Engineer: The binder covers the strands of small ribosomal subunit protein bS6 from Orientia tsutsugamushi, along with neighbouring loops and helices.

The target is: MRLYELVLIVRPELSSTEIDKLTDELTSIISNYEGKLVKHEYWGMRSLAYKINRNQRAHYIMLAISANNNILQKLKNKIKNNLEIIRSRFIKVKEISQTTSPILKNQSLEQTAIDVTS

The starting design, a 69-residue minibinder, is: DFFDLFRKHPEVRKAFMYEPPMLYYIVIKLMERGEEEEDEEDEEIDKENKEDLKEARRFFEKLLKKANQ

Modelled complex:
Amino acid sequence: MRLYELVLIVRPELSSTEIDKLTDELTSIISNYEGKLVKHEYWGMRSLAYKINRNQRAHYIMLAISANNNILQKLKNKIKNNLEIIRSRFIKVKEISQTTSPILKNQSLEQTAIDVTS
Amino acid sequence: DFFDLFRKHPEVRKAFMYEPPMLYYIVIKLMERGEEEEDEEDEEIDKENKEDLKEARRFFEKLLKKANQ
Repeated sequence: MRLYELVLIVRPELSSTEIDKLTDELTSIISNYEGKLVKHEYWGMRSLAYKINRNQRAHYIMLAISANNNILQKLKNKIKNNLEIIRSRFIKVKEISQTTSPILKNQSLEQTAIDVTS
Repeated sequence: DFFDLFRKHPEVRKAFMYEPPMLYYIVIKLMERGEEEEDEEDEEIDKENKEDLKEARRFFEKLLKKANQ
């Protein structure tokens, strides 16, 4: 098992209930194959900056997980088949922070902690 | 080095955070992680993250150029 952060960009039309259902579907895959959801963050509704329409928005969601390659492949397949997910990215990490990281919500670039951790 | 450039320019980082926020996050997390041995299990993820870093650098440099005008 290794640690990953999964960032999801999801269509703005989804309600909070539909986002919860999507999250639960992904979490069920993780737990069914002995993985773990370590942390879940909702980063808010944010614009899709430069690509399609400057006024377009999307839900930004982060799932911090403990997973192996089998779980990752199942998650990738589930994401690929979901038309509501605009984009996803996995990032391998050494640790999952216990602090809230509302970094895309209202957090500035106060990244002095990065200088300490390097 | 992109990470050094990224650290030096907080106002450009702030602009980068709003456009595009996913690339910004990837840069932050890869900087925090530091050097990693590549693993075949992570090959697709590593390839995708490397392409994202290249795009992030190009976008950051454009913002930096504007800021220096």

Analyst: Its third helix lies across target V7, W43 and I91, while the following loop and fourth helix bring acidic side chains to target R2, K76, R89 and K92. All structures and binding effects here are computed, not measured.

Engineer: Each variant makes substitutions in the current lead, initially the starting binder. What do Y25Q and I28V do to affinity?

Analyst: They leave predicted affinity about the same. Glutamine keeps the tyrosine's hydrogen bond to target E5 and its packing against W43 and I91, but loses V7 as the pose shifts. Binder position 28 has no steady contact either way.

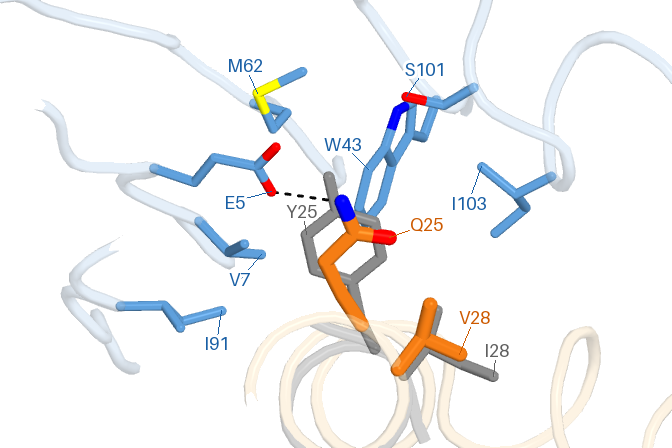
Y25Q and I28V near target E5, V7, W43 and I91, with old side chains gray, new ones orange and target residues blue. Dashes in these pictures mark polar contacts in a single prediction; the text counts only contacts that most of the models share.

Engineer: Rate E19Q with Y25Q as positive, negative or null for affinity.

Analyst: Null, the prediction suggests. Binder E19 only grazes target A49, whereas Q19 bonds to its backbone and rests against it and target A113. Binder Q25 again holds target E5, but the added contacts bring no net benefit.

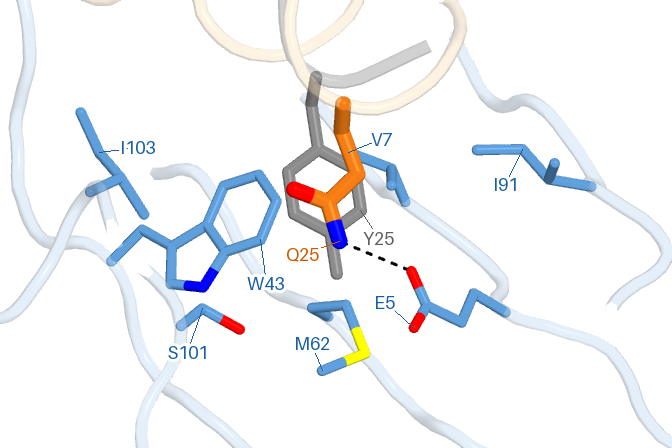
Y25Q beside target E5, V7, W43 and I91.

Engineer: What's the binding verdict on H9N, K14E, Y24F and I28V?

Analyst: Indifferent: no real change is predicted. Removing the hydroxyl at binder position 24 comes with lost packing against target L109, which seems dispensable. The other substituted positions have no steady contact before or after.

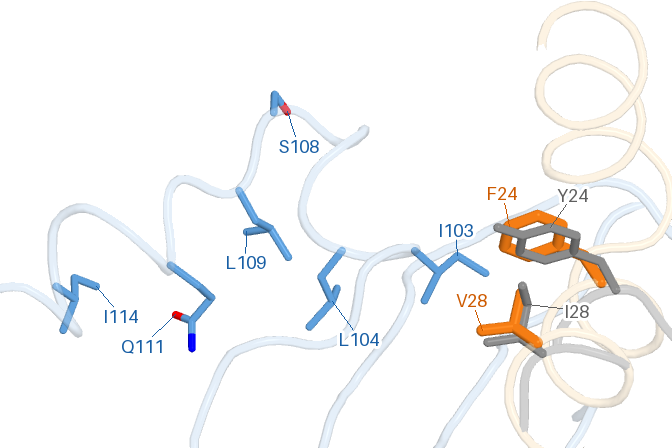
Y24F and I28V with target I103, L104 and L109.

Engineer: How do P10V, M17E, M31I and E32W affect affinity?

Analyst: They reduce predicted affinity. In the second helix, M17E trades target L109 for N106 and a backbone hydrogen bond to Q107, while binder W32 reaches target P102. Exchanging a hydrophobic contact for a charged group may be costly, but no substitution is isolated.

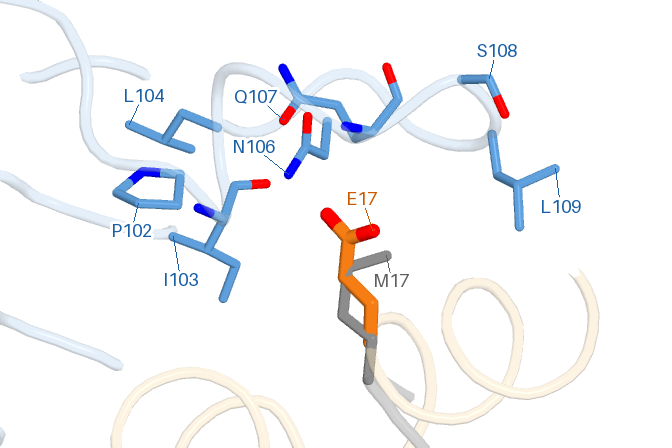
M17E among target N106, Q107 and L109.

Engineer: How would you rate R13Y, M17L, Y24V and I45W?

Analyst: Strongly negative, as modelled. Binder I45, in the fourth helix, nestles against target Y4 and F90; tryptophan keeps F90 but leaves Y4 for N69 and L72. Binder positions 17 and 24 move from target L109 to I103, and binder D39 loses its salt bridge to target R2. The bulky ring may displace the binder, though the other substitutions could contribute.

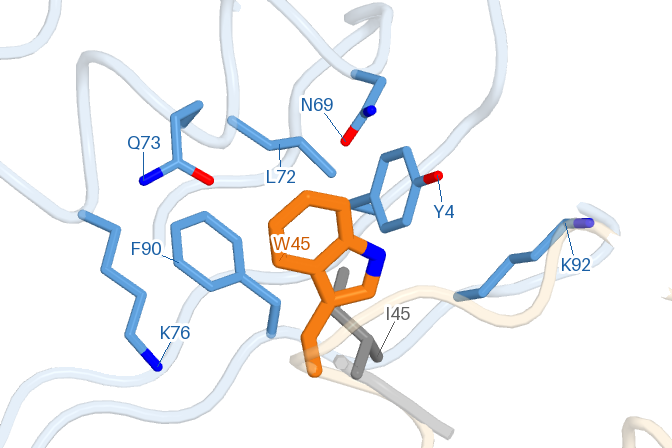
I45W with target Y4, N69, L72 and F90.

Engineer: What's the verdict on E19K with D42V?

Analyst: Indifferent: computed binding hardly moves. Binder K19 gains a salt bridge to target D115 but approaches the like-charged K51. In the binder's loop, V42 still lies against target Y4 and K92, without aspartate's hydrogen bond to Y4 or bridges to R2 and K92. Gains and losses may cancel.

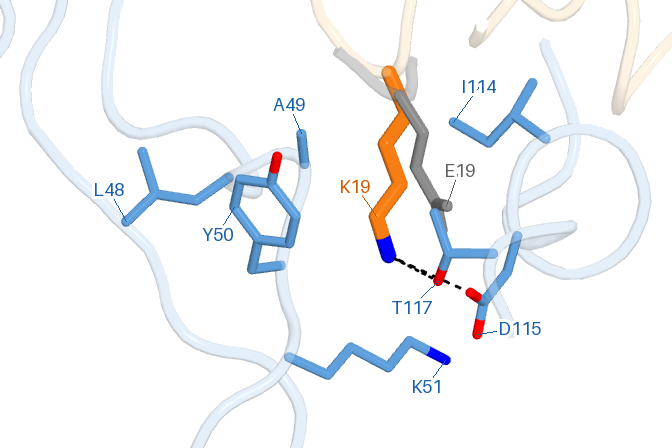
E19K near target A49, K51, D115 and T117.

Engineer: What do R7K, I28K, D42Y and I45F do to affinity?

Analyst: They leave it essentially alone in the prediction. Binder Y42 replaces the salt bridges with hydrogen bonds to the backbone of target F90 and K92. Binder F45 keeps target F90 but exchanges Y4 for L72 and K76. The tyrosine's broader packing, which includes Y4, may compensate.

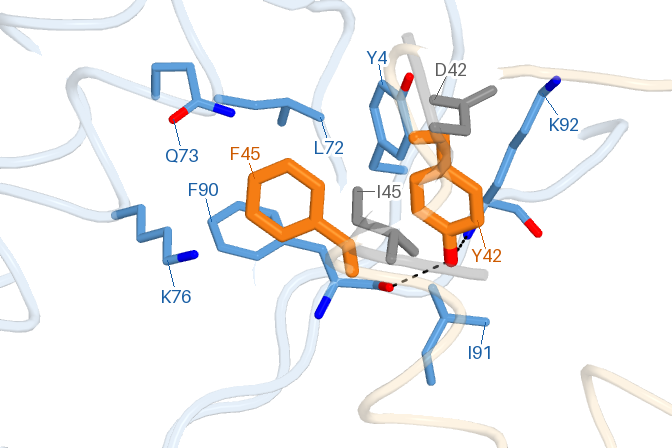
D42Y and I45F with target Y4, L72, F90 and K92.

Engineer: Rate K14E, E19L, Y25Q and I28V together.

Analyst: Null for expected affinity. Leucine at binder position 19 finds no steady partner. Binder Q25 again gives up target V7 while bonding to E5, so the aromatic ring appears unnecessary.

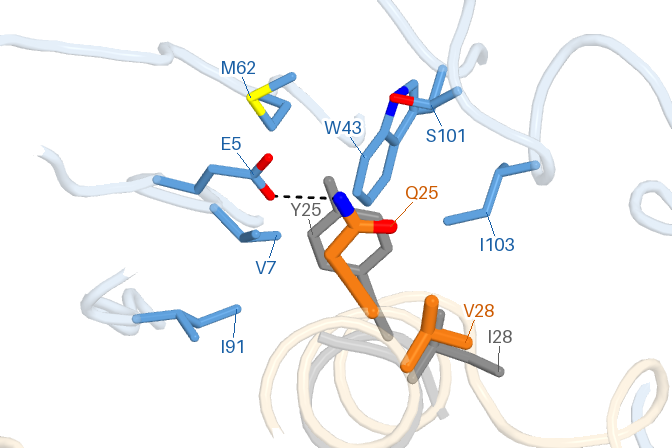
Y25Q and I28V near target E5, W43, I91 and I103.

Engineer: And the verdict on K14F, P20I, E48D and D52Q?

Analyst: Indifferent, with similar predicted binding. Binder I20 touches target A49 as well as Y50. The shorter binder D48 preserves a salt bridge to target R89, while neutral Q52 only leans against that arginine. The remaining acid may be enough there.

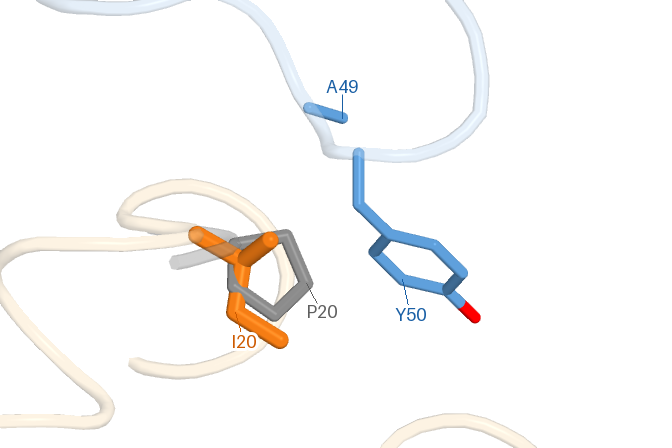
P20I beside target A49 and Y50.

Engineer: What happens to affinity with E41Q and I45V?

Analyst: It is predicted to fall. Binder Q41 gains a hydrogen bond to target Q73, but the smaller V45 holds target F90 without reaching Y4, and the pose shifts. Valine plausibly underfills that aromatic patch.

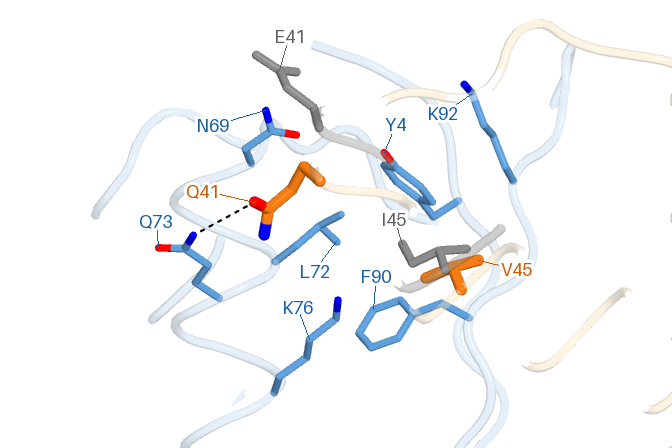
I45V and E41Q with target Y4, N69, Q73 and F90.

Engineer: Is R7F with I45Y positive, negative or null?

Analyst: Negative for modelled affinity. Binder position 7 loses only a glancing contact with target S118. Binder Y45 meets target L72 and F90 and bonds to Q73, but abandons Y4. That loss may matter when nothing compensates for it.

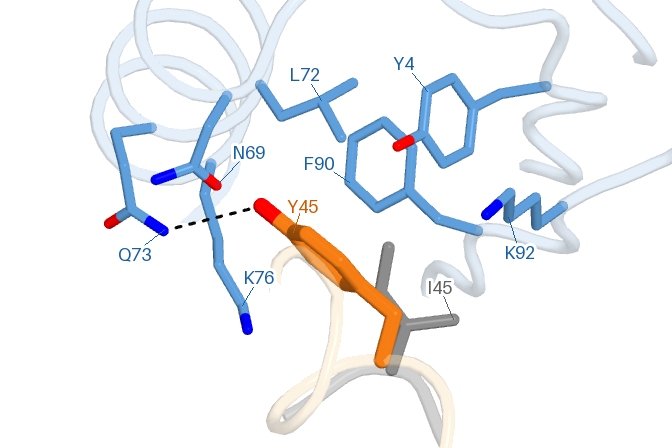
I45Y among target Y4, L72, Q73 and F90.

Engineer: What's the binding verdict on K14E, Y18E, E19Q and P20Q?

Analyst: Favorable: stronger predicted binding, so this variant replaces the starting design as the current lead. Binder positions 14 and 18 have no steady contact before or after, Q19 and Q20 merely brush target A49, and the proline's packing against target Y50 disappears. These contacts don't explain the gain.

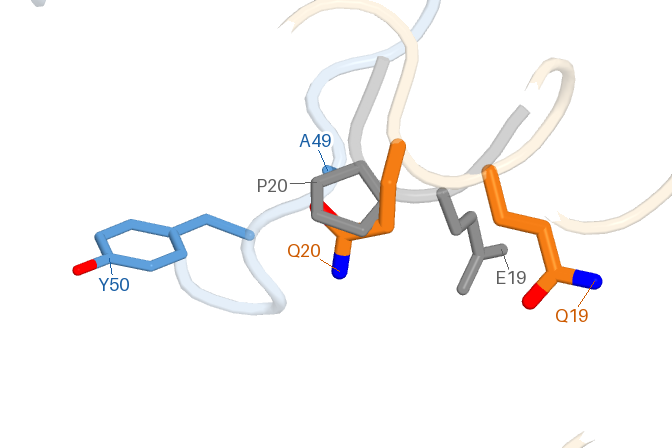
E19Q and P20Q beside target A49 and Y50.

Engineer: On that lead, what do Y24F and D46Y do to affinity?

Analyst: They raise predicted affinity slightly, and both carry forward. Binder Y24 only skims target P102 and I103, whereas phenylalanine settles against I103. Binder Y46 just reaches target K92, where aspartate has no steady partner. A better hydrophobic match at position 24 may help, but the earlier variant containing Y24F shows no gain.

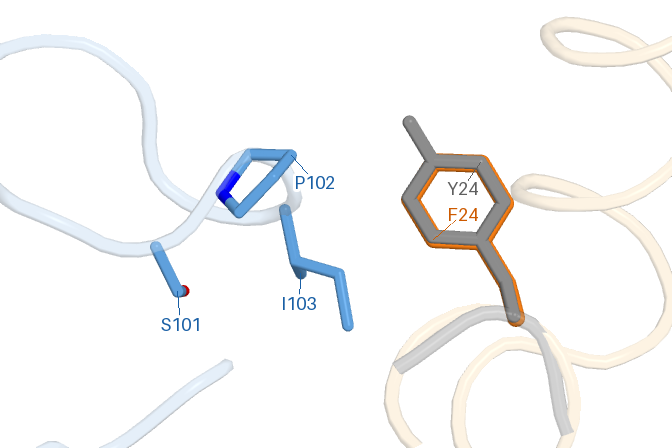
Y24F near target S101, P102 and I103.

Engineer: Rate Q20M, Y25I, L30T and D52W.

Analyst: Strongly negative, by the prediction. Binder I25 keeps target W43 and I103 but loses V7, I91 and the hydrogen bond to E5. Binder W52 lies against target R87 and R89 without the former salt bridge, and binder position 20 moves from target A49 to Y50. Since glutamine is tolerated at both 25 and 52, the missing E5 bond and tryptophan's bulk are plausible causes, neither isolated.

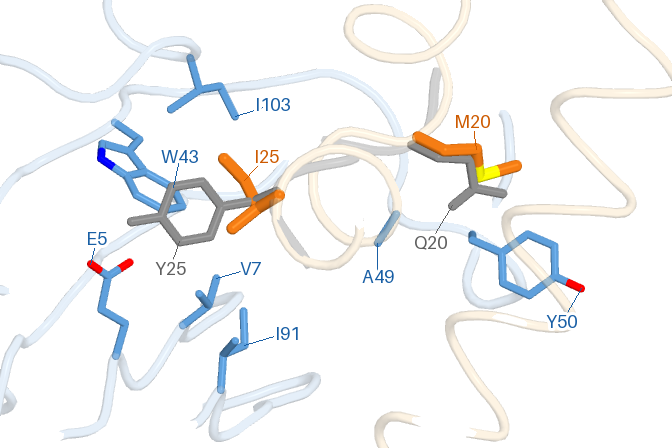
Y25I and Q20M with target E5, W43, A49 and Y50.

Engineer: What's the verdict on E35P, E44D, K47R and N49E?

Analyst: Indifferent: no real change is expected, and the lead stays. Binder D44 preserves the salt bridge to target K76, while N49E moves a backbone hydrogen bond from target F90 to K92. These look like equivalent exchanges.

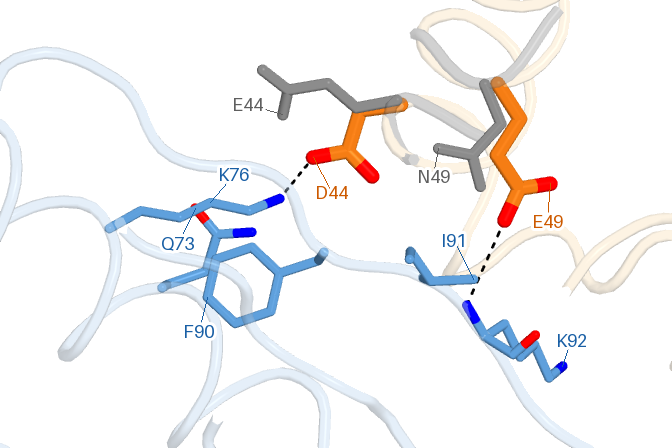
N49E and E44D near target K76, F90 and K92.

Engineer: What does Y25Q with F59I do to affinity?

Analyst: It raises computed affinity slightly, making this the current lead. Binder Q25 retains the bond to target E5 and packing against W43, shedding V7, I91 and I103. Binder P21 now meets target W43, and binder M17 meets target P102. Position 59 has no steady target contact either way. Earlier Y25Q variants are neutral, so the gain could reflect F59I or the changed surroundings.

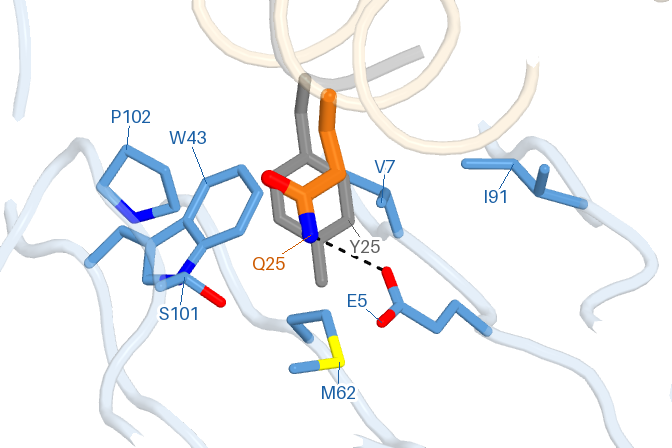
Y25Q beside target E5, V7, W43 and P102.

Engineer: Rate R33D, E41W, I45K and E55Y.

Analyst: Strongly negative for predicted binding, with no reliable placement of the binder, so the new contacts are unknown. In the lead, binder R33 bonds to the backbone of target K92, binder E41 pairs with target R2, and binder I45 covers target Y4 and F90. Removing these while bringing lysine to an aromatic patch flanked by positive charges may undo the interface.

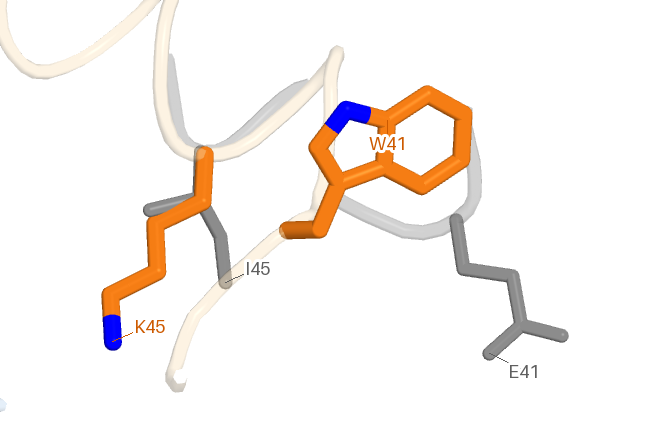
I45K and E41W, with the old binder laid onto the new pose and no target residue close enough to draw.

Engineer: Which design is best overall?

Analyst: The one carrying K14E, Y18E, E19Q, P20Q, Y24F, Y25Q, D46Y and F59I. It is predicted to bind far better than the start, with a confidently modelled interface.

Its sequence is: DFFDLFRKHPEVREAFMEQQPMLFQIVIKLMERGEEEEDEEDEEIYKENKEDLKEARRIFEKLLKKANQ

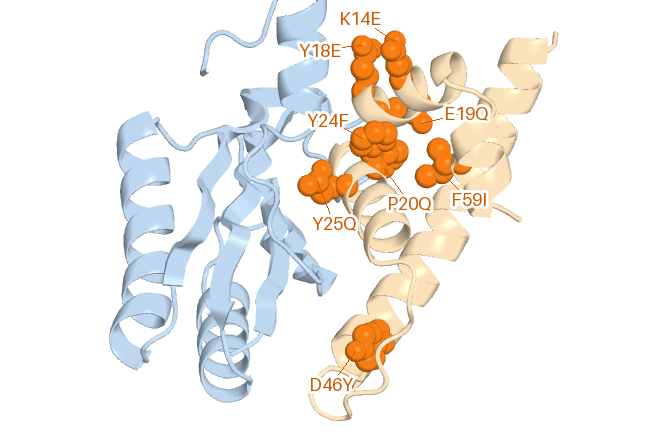
The whole final complex, with the target pale blue, the binder pale orange and side chains that differ from the start as orange spheres.

Engineer: What does this target want from a binder?

Analyst: The predictions favor hydrophobic packing bordered by polar partners. Binder P21, M22 and I26 cover the strands around target V7, I9, W43 and I91, though those binder positions are never varied. Binder M17, F24 and I28 gather around target P102 and I103. At binder position 25, the favored side chains are glutamine or tyrosine, which can hydrogen-bond to target E5. At 45, isoleucine spans target Y4 and F90, with phenylalanine tolerated in a variant that also carries D42Y.

Around these, binder acids at 39, 41, 42, 44 and 52 complement target R2, K92, K76 and R89, although some individual bridges appear expendable. Binder K29 pairs with target E5, and binder R33 and N49 bond to the target's backbone.

The predictions disfavor variants with valine, tyrosine, tryptophan or lysine at binder position 45, isoleucine at 25, tryptophan at 52 or glutamate at 17, each seen only alongside other substitutions. They also give little reason to chase extra peripheral contacts, which repeatedly appear without improving expected binding.